Side-chain substitutions in a nanobody directed at a repressor protein

A helical leucine, flanked by prolines and with glutamates nearby, marks the site on the repressor protein that is the target here. The binder is a nanobody of 115 residues. All structures and changes in binding described below come from a computational model's assessment of each variant's interface, not from measurement.

Target sequence: MKDRELIERLGGTAAVAVSLGTSYQRVYNWTTRGIPPAVKLEHPELFLSEEPPVLPRRKRGRAAKPSEETPEPTP

Starting nanobody: QVQLVESGGALVQPGGSLRLSCAASGFTSSIDAARWYRQAPGKEREWVAGMLYDNGVTSYEDSVKGRFTISRDDARNTVYLQMNSLKPEDTAVYYCNVYSGRNYWGQGTQVTVSS

Numbering is sequential along each chain and follows no antibody scheme. The leucine is target Leu41. In the starting model, nanobody Arg35 in CDR1 hydrogen-bonds to its backbone, and Leu52 in CDR2 rests against it. Nanobody Val57 and Ser59 meet target Pro37 and Ala38 respectively, while nanobody Tyr99 covers target Pro44, Glu45 and Leu48, and nanobody Asp32 also lies against Leu48. Each design is built on, and compared with, the best so far, called the working design.

The first design carries V57F in CDR2 and is a far better predicted binder. Valine reaches only target Pro37, whereas phenylalanine also lies against Ala38 and Leu41. The pose shifts, and nanobody Ser59 leaves target Ala38. The broad ring plausibly suits this nonpolar patch, although the added contacts need not be the cause of the gain. Phe57 enters the working design.

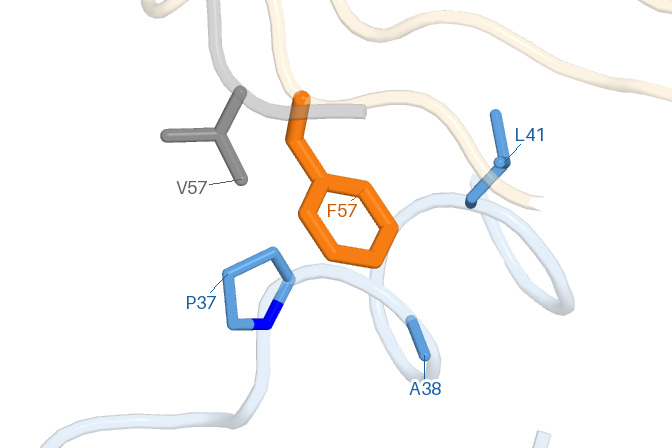
V57F beside target Pro37, Ala38 and Leu41, with the old side chain in gray, the new one in orange and target residues in blue. These views use one predicted model apiece and draw its polar contacts as dashes; the description keeps to bonds found in a majority of the models.

Combining D32S and R35Q in CDR1 with G50Y in CDR2 has a strongly negative predicted effect. Beforehand, nanobody Asp32 and Gly50 only graze target Leu48 and Leu41 respectively, while Arg35 supplies its backbone hydrogen bond. The variant cannot be placed reliably. Loss of that bond or crowding by tyrosine could be responsible, but the substitutions cannot be separated.

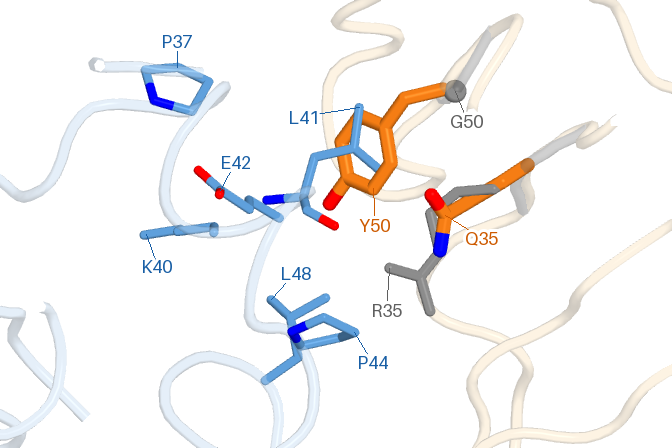
R35Q and G50Y, laid onto the earlier pose, near target Pro37, Leu41, Pro44 and Leu48.

With Y99N in CDR3, predicted affinity is much lower. The tyrosine spreads across target Pro44, Glu45, Leu48 and Ser49, and with asparagine the model finds no dependable arrangement. A short polar amide probably cannot replace so broad a surface.

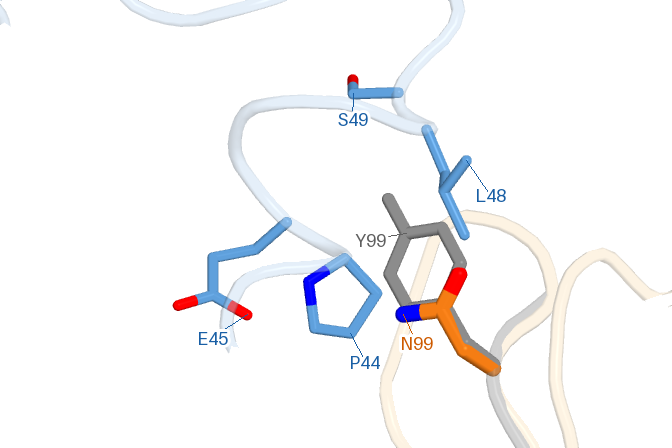
Y99N, laid onto the earlier pose, with target Pro44, Glu45, Leu48 and Ser49.

The CDR2 substitution L52E comes out far behind in the prediction. Leucine nestles among target Pro37, Lys40, Leu41 and Leu48, while the glutamate variant has no well-defined pose. Despite the nearby lysine, burying a carboxylate in this largely hydrophobic patch is likely to be costly.

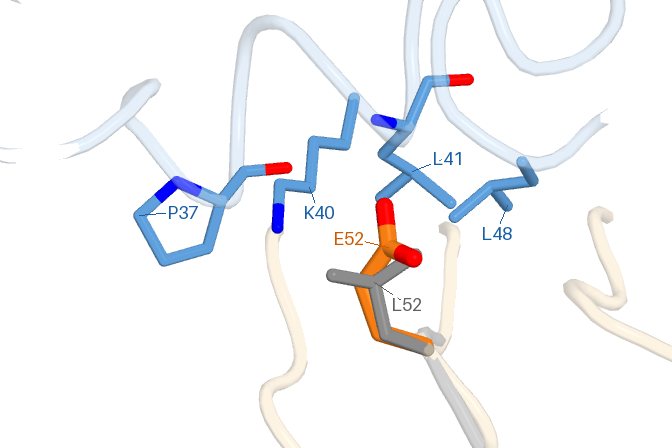
L52E, laid onto the earlier pose, among target Pro37, Lys40, Leu41 and Leu48.

A design joining F57S in CDR2 to Y99H and N103Y in CDR3 is a much poorer predicted binder. It replaces the well-packed rings of nanobody Phe57 and Tyr99, along with an asparagine that only skims target Pro44 and Glu45. No trustworthy complex emerges. Shrinking both aromatic residues may remove too much packing, though no single change can be blamed.

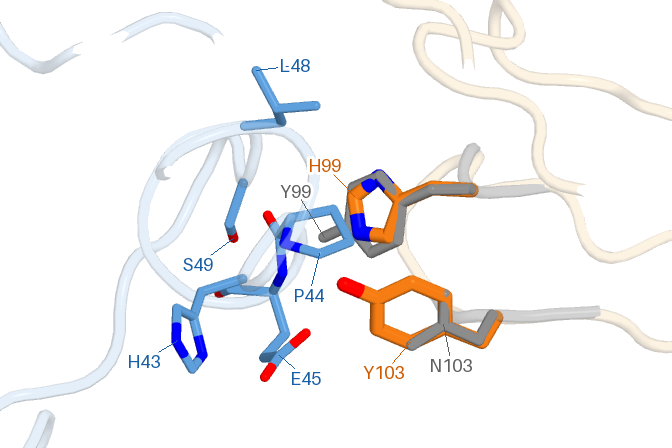
Y99H and N103Y, laid onto the earlier pose, near target His43, Pro44, Glu45, Leu48 and Ser49.

F57H is expected to hurt binding. Histidine keeps target Pro37 but gives up Ala38 and Leu41, and nanobody Ser59 returns to Ala38 as the pose moves. A ring at this CDR2 position is apparently not sufficient in itself.

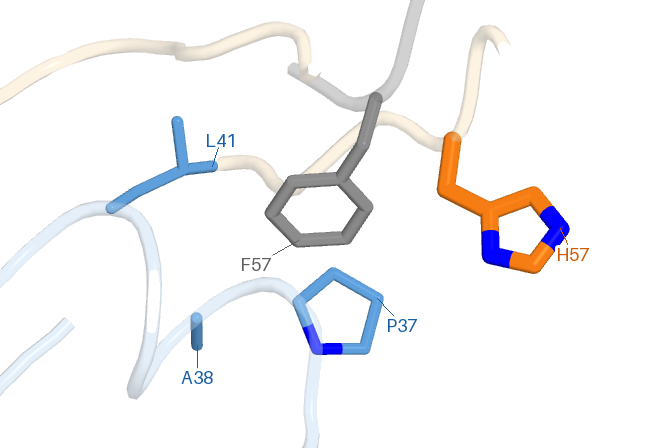
F57H beside target Pro37, Ala38 and Leu41.

For R35T in CDR1, the predicted effect is negative. Arginine bonds to the backbone of target Leu41 and lies along Leu41 and Pro44, whereas threonine scarcely reaches Leu41. The nanobody shifts, and its Leu52 loses target Lys40. Threonine is probably too short to make the bond.

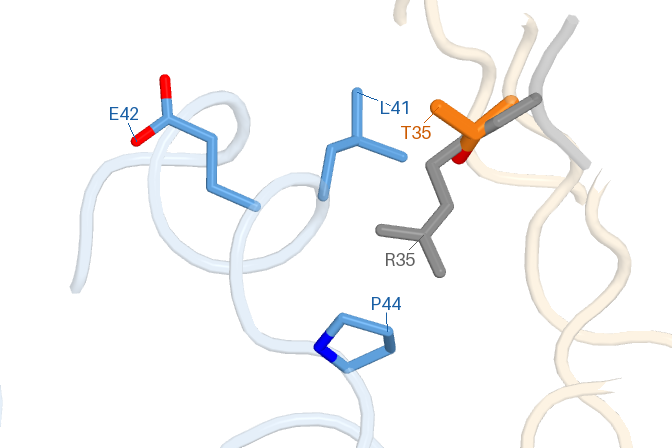
R35T with target Leu41, Glu42 and Pro44.

The Y99V design falls far behind in the prediction. The tyrosine's packing on target Pro44, Glu45, Leu48 and Ser49 gives way to an uncertain placement of the whole nanobody. Since nonpolar valine fares as badly as polar asparagine, the size and shape of tyrosine seem to matter more than hydrophobicity alone.

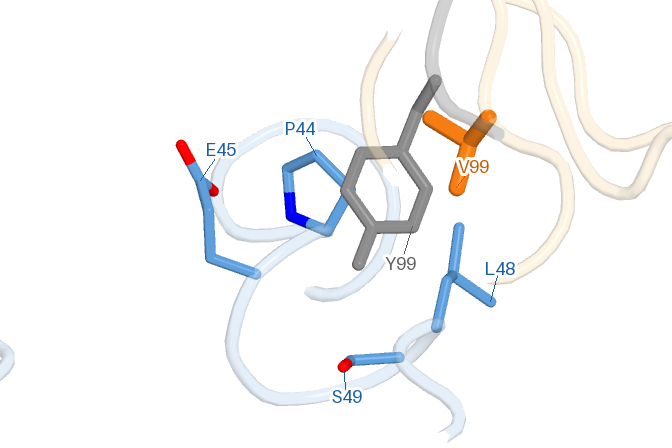
Y99V with target Pro44, Glu45, Leu48 and Ser49.

R35V gives lower predicted affinity. Valine loses the backbone hydrogen bond and only brushes target Leu41 and Pro44. In the altered pose, nanobody Trp47 bonds to the Leu41 backbone and packs against target Leu41 and Glu42, while nanobody Leu52 leaves target Lys40. The replacement bond evidently does not make up for the arginine.

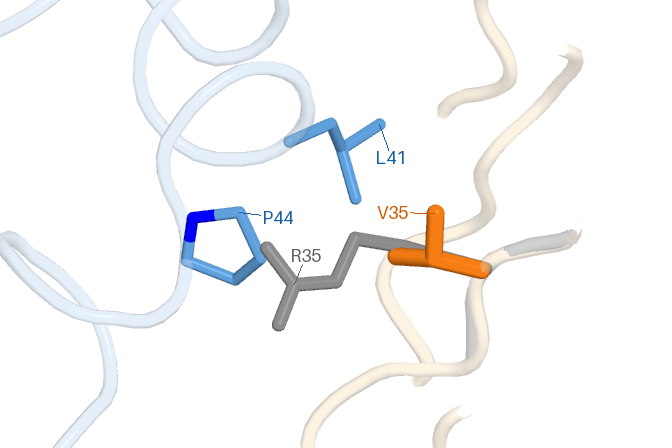
R35V near target Leu41 and Pro44, with the old binder laid onto the new pose.

With F57E, predicted affinity is essentially unchanged, and the working design keeps phenylalanine. Glutamate retains target Pro37 but not Ala38 or Leu41, and nanobody Ser59 regains Ala38 in a shifted pose. Histidine shows the same pattern and does worse, so the contacts do not explain the difference.

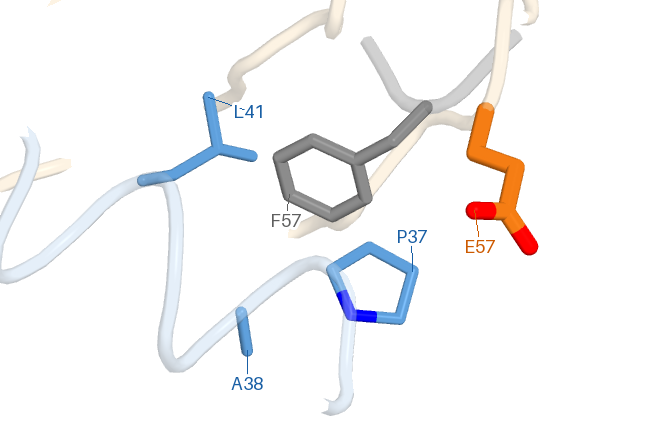
F57E beside target Pro37, Ala38 and Leu41.

The CDR1 substitution A33M makes a poorer predicted binder. Alanine hardly meets target Leu41 and Leu48, whereas methionine presses against both and against Pro44. Nanobody Leu52, however, loses its contact with Leu48. The larger side chain may compete with a neighbour for the same surface, so added contact need not be a net gain.

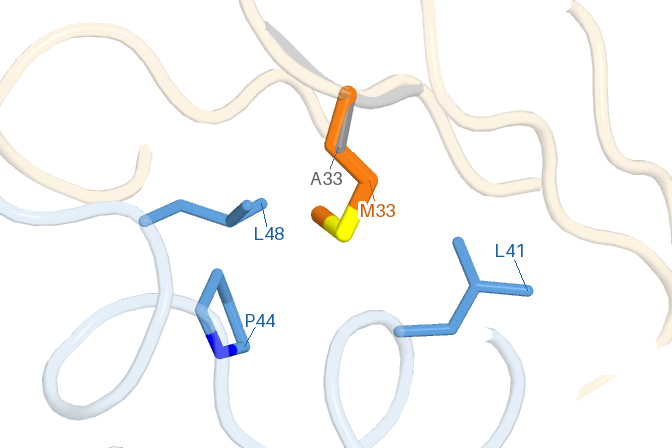
A33M near target Leu41, Pro44 and Leu48, with the old binder laid onto the new pose.

R35N comes out behind in the prediction. Asparagine can donate hydrogen bonds, yet it makes only faint contact with target Leu41 and loses both the backbone bond and Pro44. Taken with threonine and valine, this suggests that the position needs the reach of arginine as well as its donor groups.

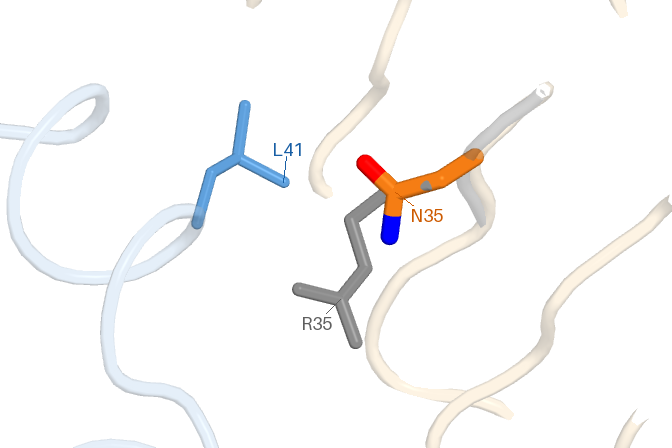
R35N near target Leu41, with the old binder laid onto the new pose.

The predicted effect of F57R is neutral, and phenylalanine stays. Arginine packs only against target Pro37. As the pose adjusts, nanobody Ser59 recovers target Ala38 and nanobody Arg35 loses target Pro44. Either charge is thus tolerated, and the ring's additional contacts are dispensable. The methylene groups of arginine and glutamate may cover the proline adequately.

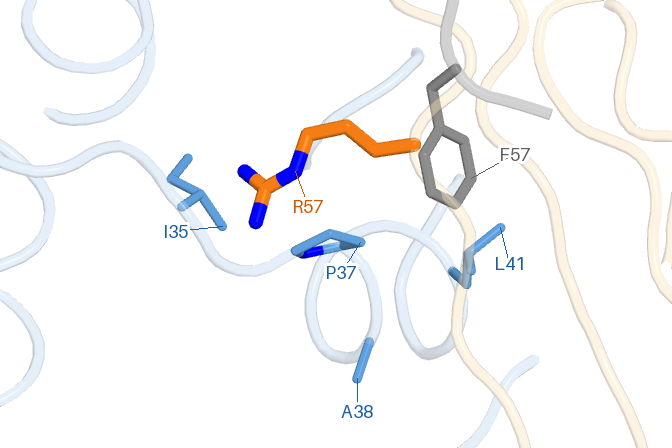
F57R beside target Ile35, Pro37, Ala38 and Leu41.

D32R in CDR1 is expected to help binding. Aspartate only grazes target Leu48, whereas arginine, in a shifted pose, lies against it and hydrogen-bonds to its backbone. The gain plausibly reflects a longer side chain that can donate to a carbonyl, with a charge suited to this acidic region. Arg32 joins Phe57 in the working design.

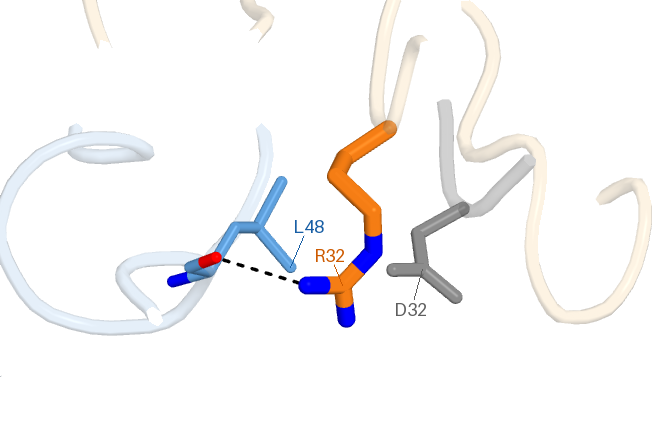
D32R with target Leu48.

Together, L52I in CDR2 and G101R and N103F in CDR3 give higher predicted affinity. Isoleucine keeps target Pro37, Leu41 and Leu48 but loses Lys40. Arginine forms a salt bridge with target Glu50, where glycine had no stable contact. Phenylalanine packs against target Pro44 and Glu45, which asparagine only skimmed, and also reaches Glu69.

The pose also changes. Nanobody Arg35 gains a bond to the backbone of target Glu42, nanobody Trp105 meets target Pro71, and nanobody Tyr99 leaves target Leu48. The nanobody's Arg32 now pairs with target Glu50. Charge pairing and aromatic packing may both contribute, but no substitution is isolated, and all three are carried forward.

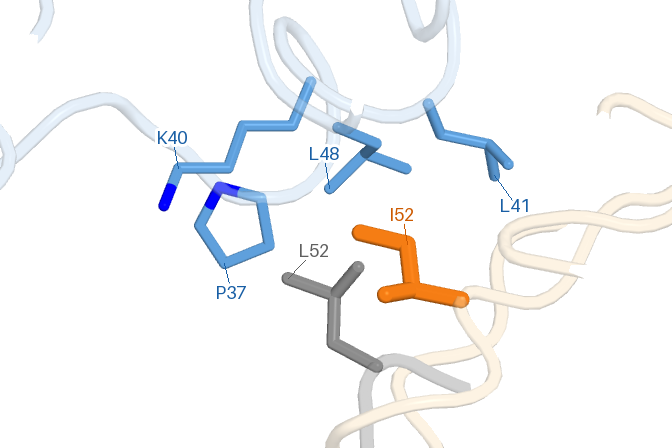
L52I among target Pro37, Lys40, Leu41 and Leu48.

The design with S29H, M51I and S100A, one in each CDR, comes out level in the prediction and is not retained. Nanobody positions 29 and 100 have no lasting contact with the target before or after, and position 51 remains at the fringe of target Leu41. Nanobody Trp105 loses target Pro71 at no evident cost, suggesting that this contact is minor.

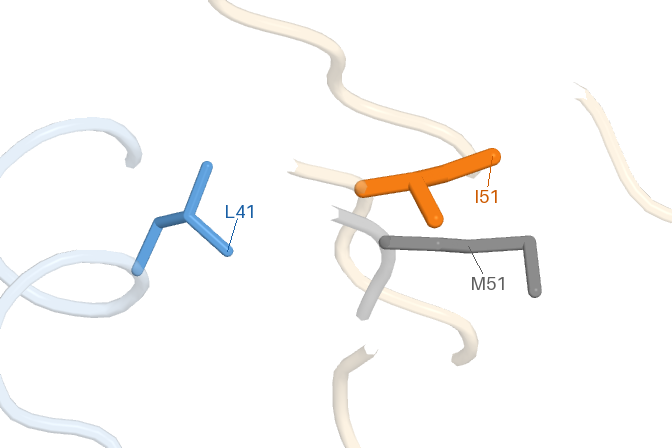
M51I near target Leu41.

R32Y and A33S in CDR1, combined with F103N in CDR3, have a strongly negative predicted effect. Tyrosine still lies against target Glu50 but exchanges the salt bridge for a hydrogen bond, and serine is as marginal as alanine was. Asparagine loses target Glu69 and keeps only slight contact with Pro44 and Glu45. The pose moves, parting nanobody Trp105 from target Pro71. The lost charge pair and ring are both plausible causes.

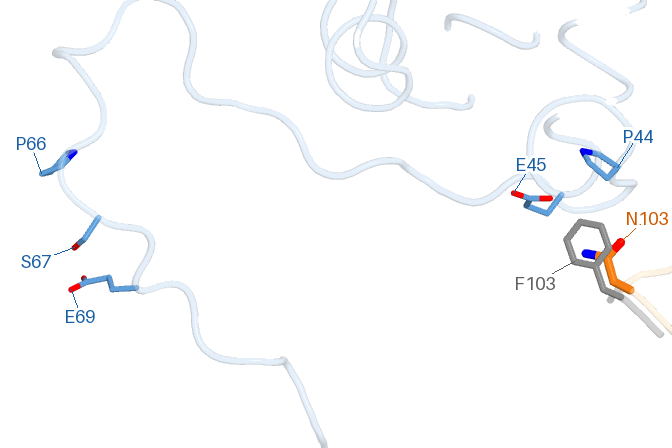
F103N with target Pro44, Glu45, Pro66, Ser67 and Glu69.

A design carrying A34V in CDR1 with Y99V and F103L in CDR3 is a far poorer predicted binder. Nanobody position 34 only brushes target Leu41 in either form. Valine at 99 keeps target Pro44 but loses Glu45 and Ser49, and leucine at 103 no longer reaches target Glu69. The shifted nanobody also loses its Arg35 bond to target Glu42 and its Trp105 contact with target Pro71. The earlier result for Y99V alone makes it a likely contributor.

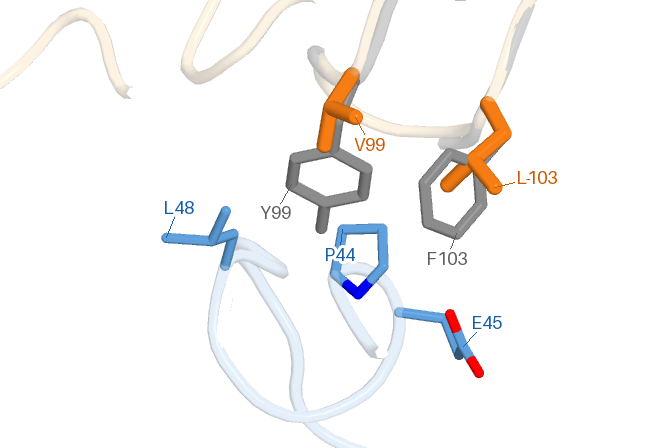
F103L and Y99V near target Pro44, Glu45 and Leu48, with the old binder laid onto the new pose.

The best design overall therefore carries D32R, L52I, V57F, G101R and N103F. It is a far better predicted binder than the starting nanobody, and its interface is modelled with confidence.

Final nanobody: QVQLVESGGALVQPGGSLRLSCAASGFTSSIRAARWYRQAPGKEREWVAGMIYDNGFTSYEDSVKGRFTISRDDARNTVYLQMNSLKPEDTAVYYCNVYSRRFYWGQGTQVTVSS

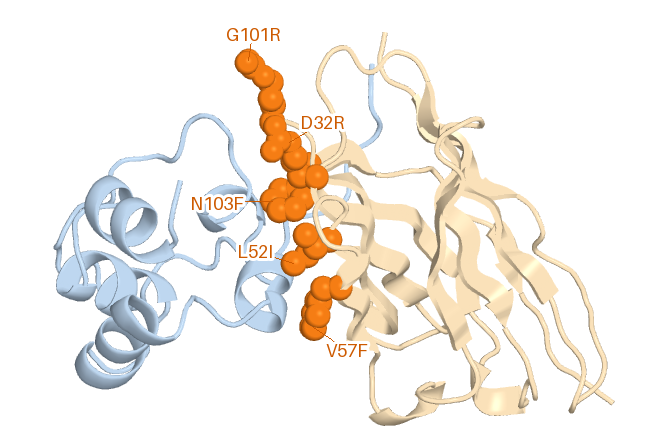
The whole final complex, with the target in pale blue, the nanobody in pale orange and side chains that differ from the start as orange spheres.

The predictions favor a binder that covers the target's nonpolar surface at Pro37, Leu41, Pro44 and Leu48 and brings positive charge to its acidic edge. At the core, they favor arginine at nanobody position 35, long enough to bond to the backbone of target Leu41 and Glu42, a branched hydrophobic residue at nanobody position 52, and tyrosine at 99. Phenylalanine serves well at 57, although glutamate and arginine do about as well. Around this core, the best model has nanobody Arg32 and Arg101 paired with target Glu50, and nanobody Phe103 against target Pro44, Glu45 and Glu69, though the support for positions 101 and 103 comes only from combined substitutions. Within the nanobody, the predictions argue against short side chains at 35, small replacements for Tyr99, glutamate at 52, valine or histidine at 57, and the bulk of methionine at 33.